# Mutating a minibinder against a Chloroflexota response regulator

The target was a response regulator transcription factor from Chloroflexota, possibly just one domain of it.

Target sequence: MIADDHAMVRSGLAGFLLASDDLELVGEASNGSEAVRACAETRPDVVLMDLMMPGMDGATAIRAIHEAYPDIRVIALTSFPEQDLVQRALGAGAISYLLKNVGADELAGAIRGASVGRSTLAPEAAEALKVQAKHPLEGHDASEA

Starting minibinder: SPRMTKPAKRELLVGYREFLEFRGELTPARARALEDILAQLSRARTPDDVDAVVETFKPFVRGLQ

Here is the predicted structure of the unmutated complex.
Amino acid sequence: MIADDHAMVRSGLAGFLLASDDLELVGEASNGSEAVRACAETRPDVVLMDLMMPGMDGATAIRAIHEAYPDIRVIALTSFPEQDLVQRALGAGAISYLLKNVGADELAGAIRGASVGRSTLAPEAAEALKVQAKHPLEGHDASEA
Amino acid sequence: SPRMTKPAKRELLVGYREFLEFRGELTPARARALEDILAQLSRARTPDDVDAVVETFKPFVRGLQ
């Protein structure tokens, strides 16, 4: 499933999926609330979630999906990786974090990985987590959870 | 999807062109290739013809990597 408020972005990502024989687009959503409802209807294996949609923010939508449908894997997408945005998306239950400039093969690999429970982090997201690990409340980031 | 209708596939290709333009990735060569794919789709008469057009689209998408 693809959740993004821009029809052009949804068409582009759908084109990437069409290039892979093992991937199928089963639904679309233009906002976070619609994405949560569409998960009940289409039961996707993987959701591509834009974080910057108007209305319900992407992290809130990710949390709602993760709590209601724990078997559905969510890949967060963004144009601008920020440390707080990365942490909120992953803390809400996103398995992976990518930039919207992702290529078709990279996206297909991330979707396949997500379907079997493997995380994929864009270099910018991984860098944001490393900065947090260097400046945590003193080295207790992941161990405290 | 393998079951998309001809109008749905045309809409996807038009939107995909706009997507490349938005990303700054629509070169004159890529624009011509998409126009050629759209022309092939316009000439497609059977479901098998439409599927053949999709097979030409796949390497175009992957060639952007």

All structures and effects described here are computational predictions, untested in the lab.

## Round 1: L12->S and Q65->Y

The binder mutations L12->S and Q65->Y produced a large predicted loss of binding. In the starting design, L12 on the binder's first helix rested against target A14 and L18. Q65, the binder's last residue, lay against target G103 and A104 and hydrogen bonded to the A104 backbone.

The mutant could not be placed reliably on the target. A small, polar serine is a poor cover for a hydrophobic patch, though the bulky tyrosine may also have contributed. The starting design remained the parent, the best design so far and the base for the next round.

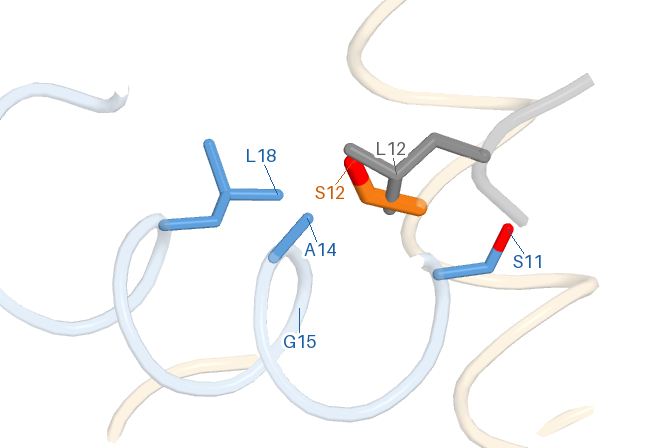
Binder L12->S near target A14 and L18, with the old side chain in gray, the new one in orange and target residues in blue. These views use one predicted model apiece and draw its polar contacts as dashes; the text goes by what most predictions agree on, which may be fewer bonds.

## Round 2: F19->R and Q65->R

Pairing F19->R with Q65->R was predicted to impair binding severely. Binder F19, also on helix 1, had spread its ring across target M8, V9, G12 and F16. With the two arginines, no convincing bound arrangement emerged. Burying a charge on such a nonpolar surface is usually costly, which makes position 19 the likelier culprit, but the mutations were not tested apart.

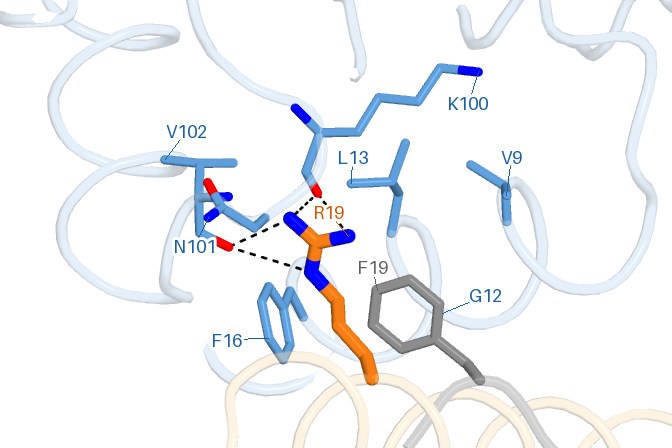
Binder F19->R beside target V9, G12, L13 and F16.

## Round 3: R23->G

For R23->G alone, the predicted effect was strongly negative. In the parent, R23 reached from helix 1 to a target loop, leaning on N101 and hydrogen bonding to the backbone of K100, N101 and V102. Glycine has no side chain to do this with, and the binder's position became uncertain. Losing that anchor probably explained the result, although glycine can also loosen a helix.

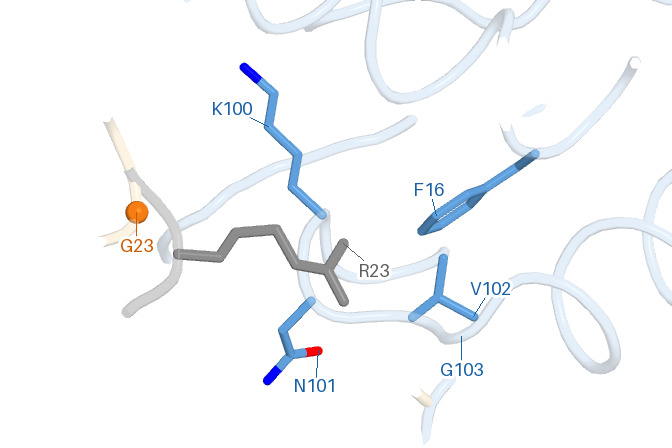
Binder R23->G next to the target loop from K100 to G103.

## Round 4: R23->K

R23->K was predicted to diminish binding, though less than glycine had. Lysine preserved the positive charge but formed no lasting contact with the target, so the bonds to the loop disappeared. Charge alone was apparently insufficient. Arginine ends in a flat guanidinium group that can donate hydrogen bonds to several backbone carbonyls at once, a geometry that the shorter lysine cannot easily copy.

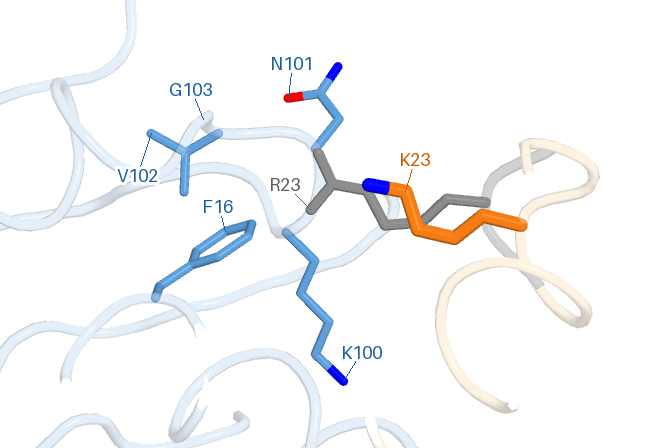
Binder R23->K with target F16, K100, N101 and V102.

## Round 5: R23->Y and Q65->N

Together, R23->Y and Q65->N gave a large predicted loss. The modelled complex was too uncertain to reveal new contacts. Tyrosine lacks the guanidinium that had held the target loop, while asparagine is one carbon shorter than glutamine and may have fallen short of target A104. Given the previous two rounds, removing binder R23 could have been enough on its own.

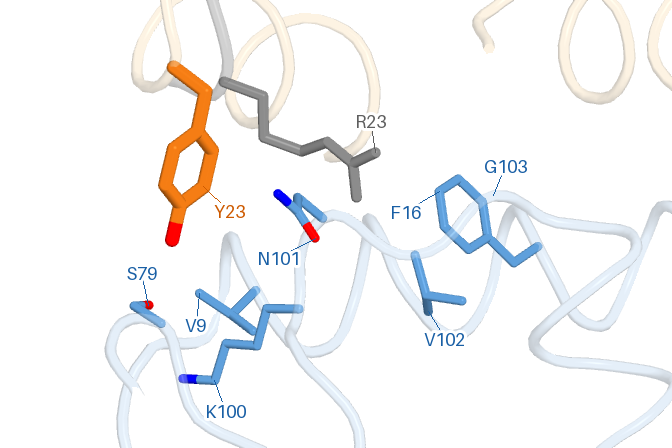
Binder R23->Y near target V9, F16, S79 and K100 to G103.

## Round 6: F19->I and Q65->Y

The combination of F19->I and Q65->Y was predicted to diminish binding sharply. Again the binder found no dependable position on the target. Isoleucine is hydrophobic, but its compact, branched shape may not span target M8, V9, G12 and F16 as the ring had. However, Q65->Y was also present in round 1 and could have contributed to both losses.

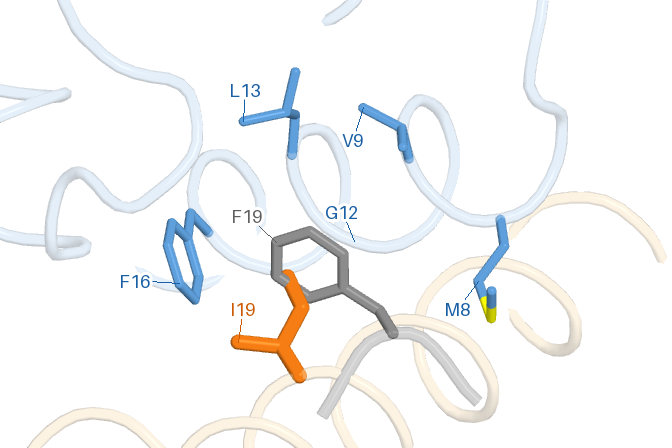
Binder F19->I facing target M8, V9, G12 and F16.

## Round 7: L12->I and Y16->F

L12->I with Y16->F was predicted to improve binding, and this design became the parent. Both helix 1 positions kept their partners: binder I12 sat against target A14 and L18, and binder F16 against target G12, G15 and F16. On helix 3, binder R62 traded its salt bridge with target D105 for a hydrogen bond to the backbone of target A19.

The two target glycines leave a shallow surface on which a ring can lie flat. Phenylalanine may have suited it by keeping the ring without a hydroxyl that needs water or a bonding partner, though this round alone could not assign the credit.

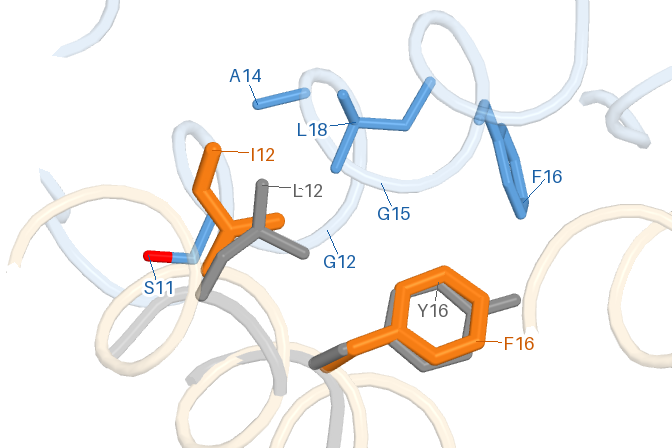
Binder Y16->F and L12->I along target G12, A14, G15, F16 and L18.

## Round 8: S1->K and E18->Q

Introducing S1->K and E18->Q had a strongly negative predicted effect. At the binder's N-terminus, S1 had only grazed target E24, and lysine made no persistent contact. On helix 1, binder residue 18 rested on target M8 as either glutamate or glutamine. These small differences did not explain the result. Both mutations made the binder more positive, so altered electrostatics was one possibility.

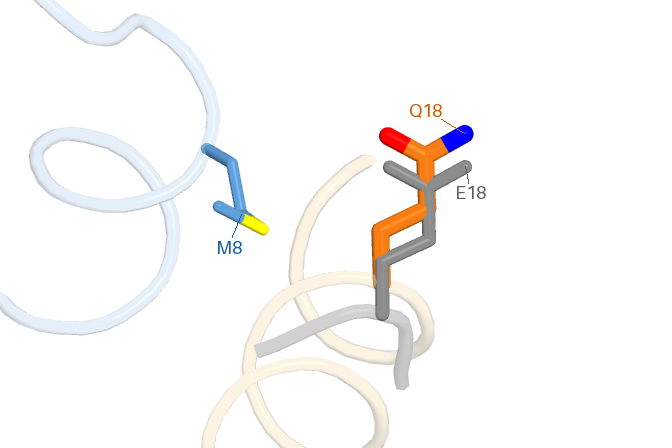
Binder E18->Q beside target M8.

## Round 9: E11->Q and F16->L

E11->Q and F16->L led to a predicted loss. Binder residue 11, on helix 1, just brushed target S11 before and after. Leucine at binder position 16 still met target G12 and F16 but no longer reached G15. That suggested a broad ring covers the glycine surface better than a branched chain, although removing the charge of binder E11 may also have mattered.

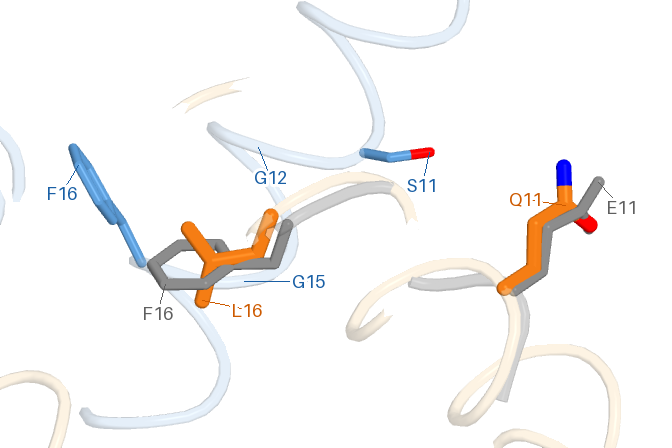
Binder F16->L and E11->Q with target S11, G12, G15 and F16.

## Round 10: F16->L and R62->Y

When F16->L was combined with R62->Y, the predicted loss was large. The leucine again missed target G15. Binder Y62 preserved the hydrogen bond to the backbone of target A19 and also nestled against that residue, so the contacts did not show why this pair fared worse than the last. Perhaps a positive charge was useful near the target's acidic D21 and D105.

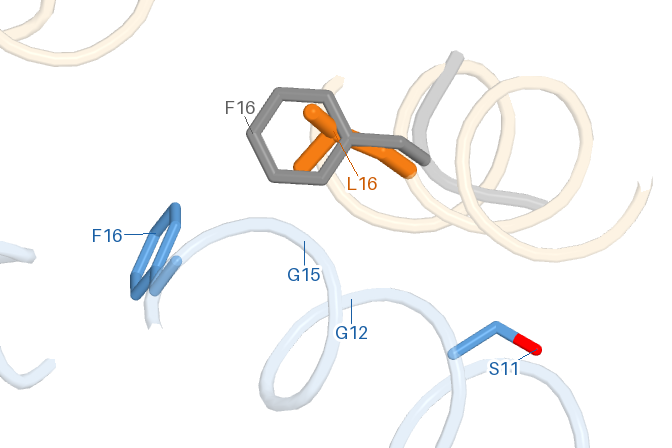
Binder F16->L over target G12, G15 and F16.

## Round 11: F16->Y and R23->H

F16->Y plus R23->H was predicted to impair binding greatly. The restored tyrosine touched the same target residues as phenylalanine, but binder H23 had no stable hold on the target, probably being too short to reach the loop. The binder shifted: its F19 came away from target V9 and F16, while its R62 regained the salt bridge to target D105. The disturbance thus extended beyond the mutated positions.

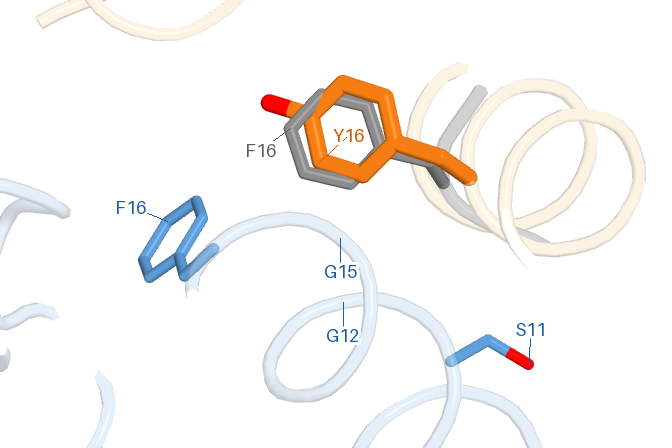
Binder F16->Y near target S11, G12, G15 and F16.

## Round 12: F22->H and P28->G

F22->H and P28->G brought a predicted gain, and both were carried forward. On binder helix 1, H22 lay against target M8 just as phenylalanine had. Binder position 28, on helix 2, had no consistent target contact in either form.

The contacts offered no clear reason for the gain. Histidine may suit an interface edge by providing a more polar ring, and replacing proline may have let the binder's backbone settle differently. Neither idea was tested separately.

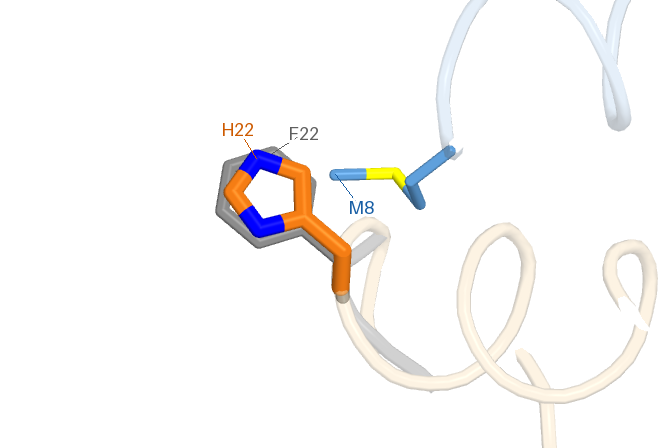
Binder F22->H next to target M8.

## Round 13: P7->R and V61->T

The predicted effect of P7->R with V61->T was strongly negative. Binder P7, early in helix 1, had touched target L25 and E28, whereas arginine found no regular partner. On helix 3, binder V61 had contacted target F16 and A19, and threonine kept only A19. Threonine resembles valine in shape, but its hydroxyl is a poorer match for a nonpolar surface.

Elsewhere, binder L13 and V54 met target L18 as binder I12 left it. Binder R23 lost a contact it had in the parent with target F16, and binder R62 lost its hydrogen bond to target A19. Either mutation could have driven this rearrangement.

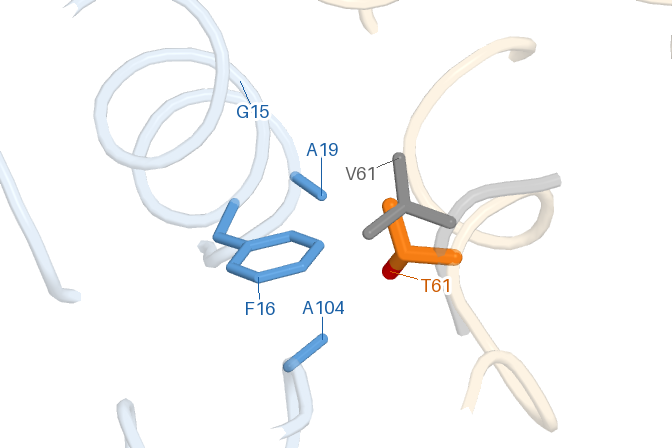
Binder V61->T among target G15, F16, A19 and A104.

## Round 14: V61->P

On its own, V61->P caused a large predicted loss. Proline did not maintain valine's contacts with target F16 and A19, and the binder moved. Its P7 left target L25 and E28, and its R23 left target F16. New contacts, from binder M4 to target L25 and from binder L13 and V54 to target L18, did not compensate. Proline cannot donate a backbone hydrogen bond, so it probably distorted helix 3 as well as removing a useful hydrophobic contact.

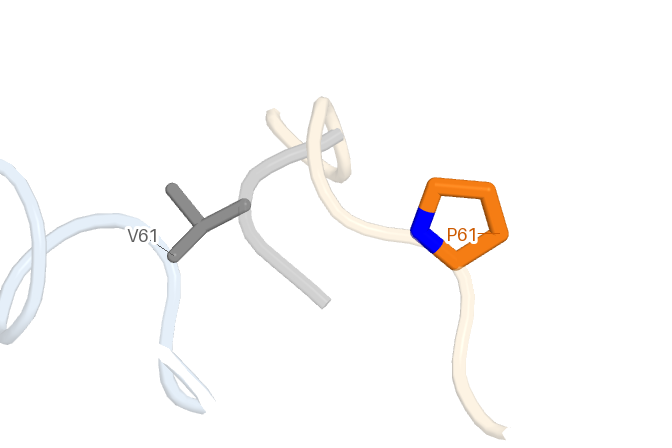
Binder V61->P, with the parent binder superimposed on the mutant's pose.

## Round 15: K9->L

The single mutation K9->L was predicted to boost binding and became part of the parent. This helix 1 position only skimmed target L18 with either side chain. The contact changes lay elsewhere: binder M4 settled against target L18 and binder R62 against target A19, while binder P7 left target L25 and E28.

Leucine favors helices and removed a charge beside a hydrophobic patch, so it may have helped indirectly. The result also suggested that the contacts of binder P7 were dispensable.

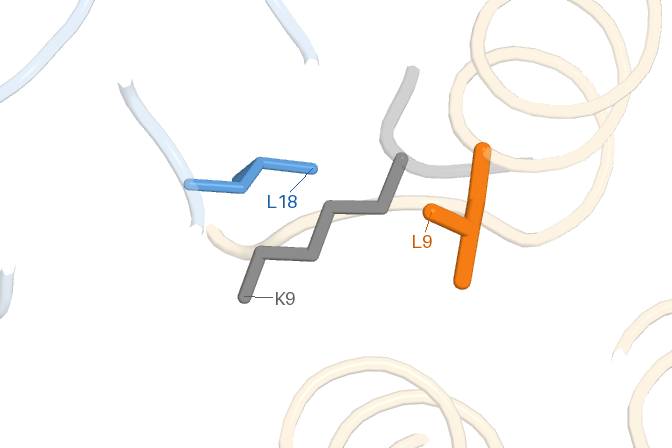
Binder K9->L beside target L18.

## Round 16: F16->Y

Taken alone, F16->Y was predicted to impair binding, so the parent kept phenylalanine. Both rings covered target G12, G15 and F16, leaving the added hydroxyl as the likely liability on this nonpolar surface. This supported a role for Y16->F in round 7. The loss was also milder than in round 11, implying that R23->H had added to the damage there, although the parents differed.

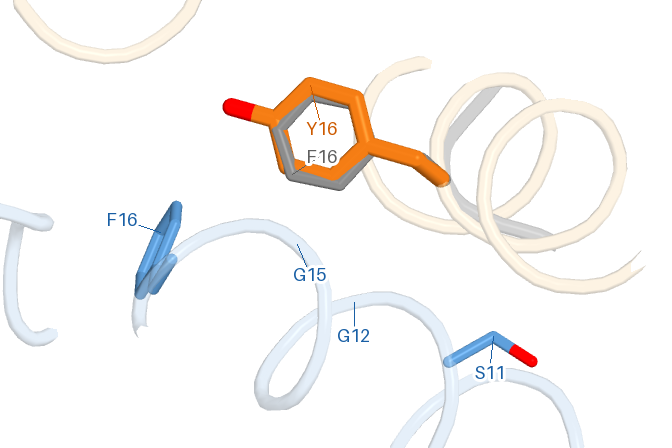
Binder F16->Y facing target G12, G15 and F16.

## Round 17: F16->N and R23->Y

F16->N together with R23->Y resulted in a large predicted loss. Binder N16 hydrogen bonded to the backbone of target G12 but gave up the ring's broad coverage. Binder Y23 touched target M8, V9, K100 and N101 and hydrogen bonded to S79, replacing arginine's bonds to the loop backbone.

Binder F19, L20 and V54 also gained contacts with target L13, F16 and L18, respectively. All these additions apparently could not make up for what the phenylalanine and arginine had supplied.

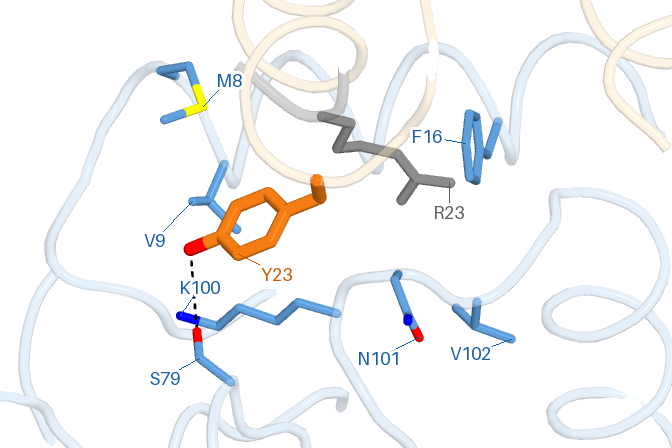
Binder R23->Y among target M8, V9, S79, K100 and N101.

## The design with K9->L, L12->I, Y16->F, F22->H and P28->G

The best design came from round 15 and included the mutations kept in rounds 7 and 12. It showed a large predicted gain over the start, and its interface was modelled with confidence.

Final minibinder: SPRMTKPALREILVGFREFLEHRGELTGARARALEDILAQLSRARTPDDVDAVVETFKPFVRGLQ

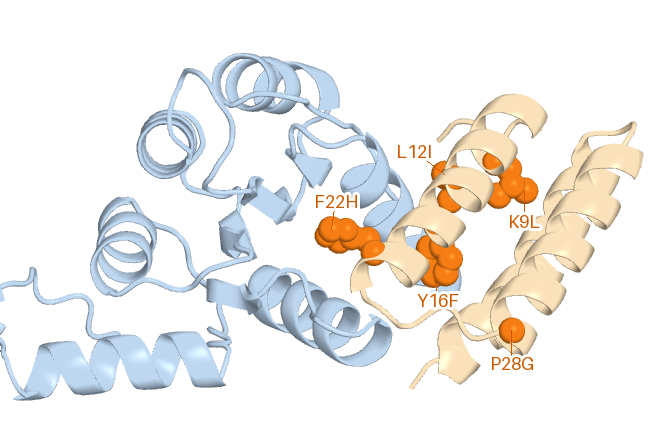
The final complex, with the target in pale blue, the binder in pale orange and side chains that differ from the start as orange spheres.

## What this target wants from a binder

The predictions favored a hydrophobic face on binder helix 1, laid along the target helix running through M8 to A19. Binder position 16 did best with phenylalanine over target G12, G15 and F16. Binder F19 covered target V9, G12 and F16, and an aliphatic residue at binder position 12 covered target A14 and L18, though these two positions were only changed alongside others. At the edges, the best design had L9 and M4 near target L18, and E18 and H22 against target M8.

The clearest preference was for arginine at binder position 23, bonded to the backbone of target K100 to V102. Every design that replaced it, even with lysine, showed a predicted loss. Helix 3 completed the modelled interface, with nonpolar F57 against target G15 and L18, V61 against target F16 and A19, and the binder's positive K58 and R62 forming salt bridges with target D21.

The predictions argued against a hydroxyl on the ring at binder position 16 and against proline at 61. Less directly, paired mutations cautioned against smaller or more polar side chains at binder positions 12, 16 and 19, and a polar one at 61. Overall, they favored keeping the aromatic core and its arginine anchor intact while refining the residues around them.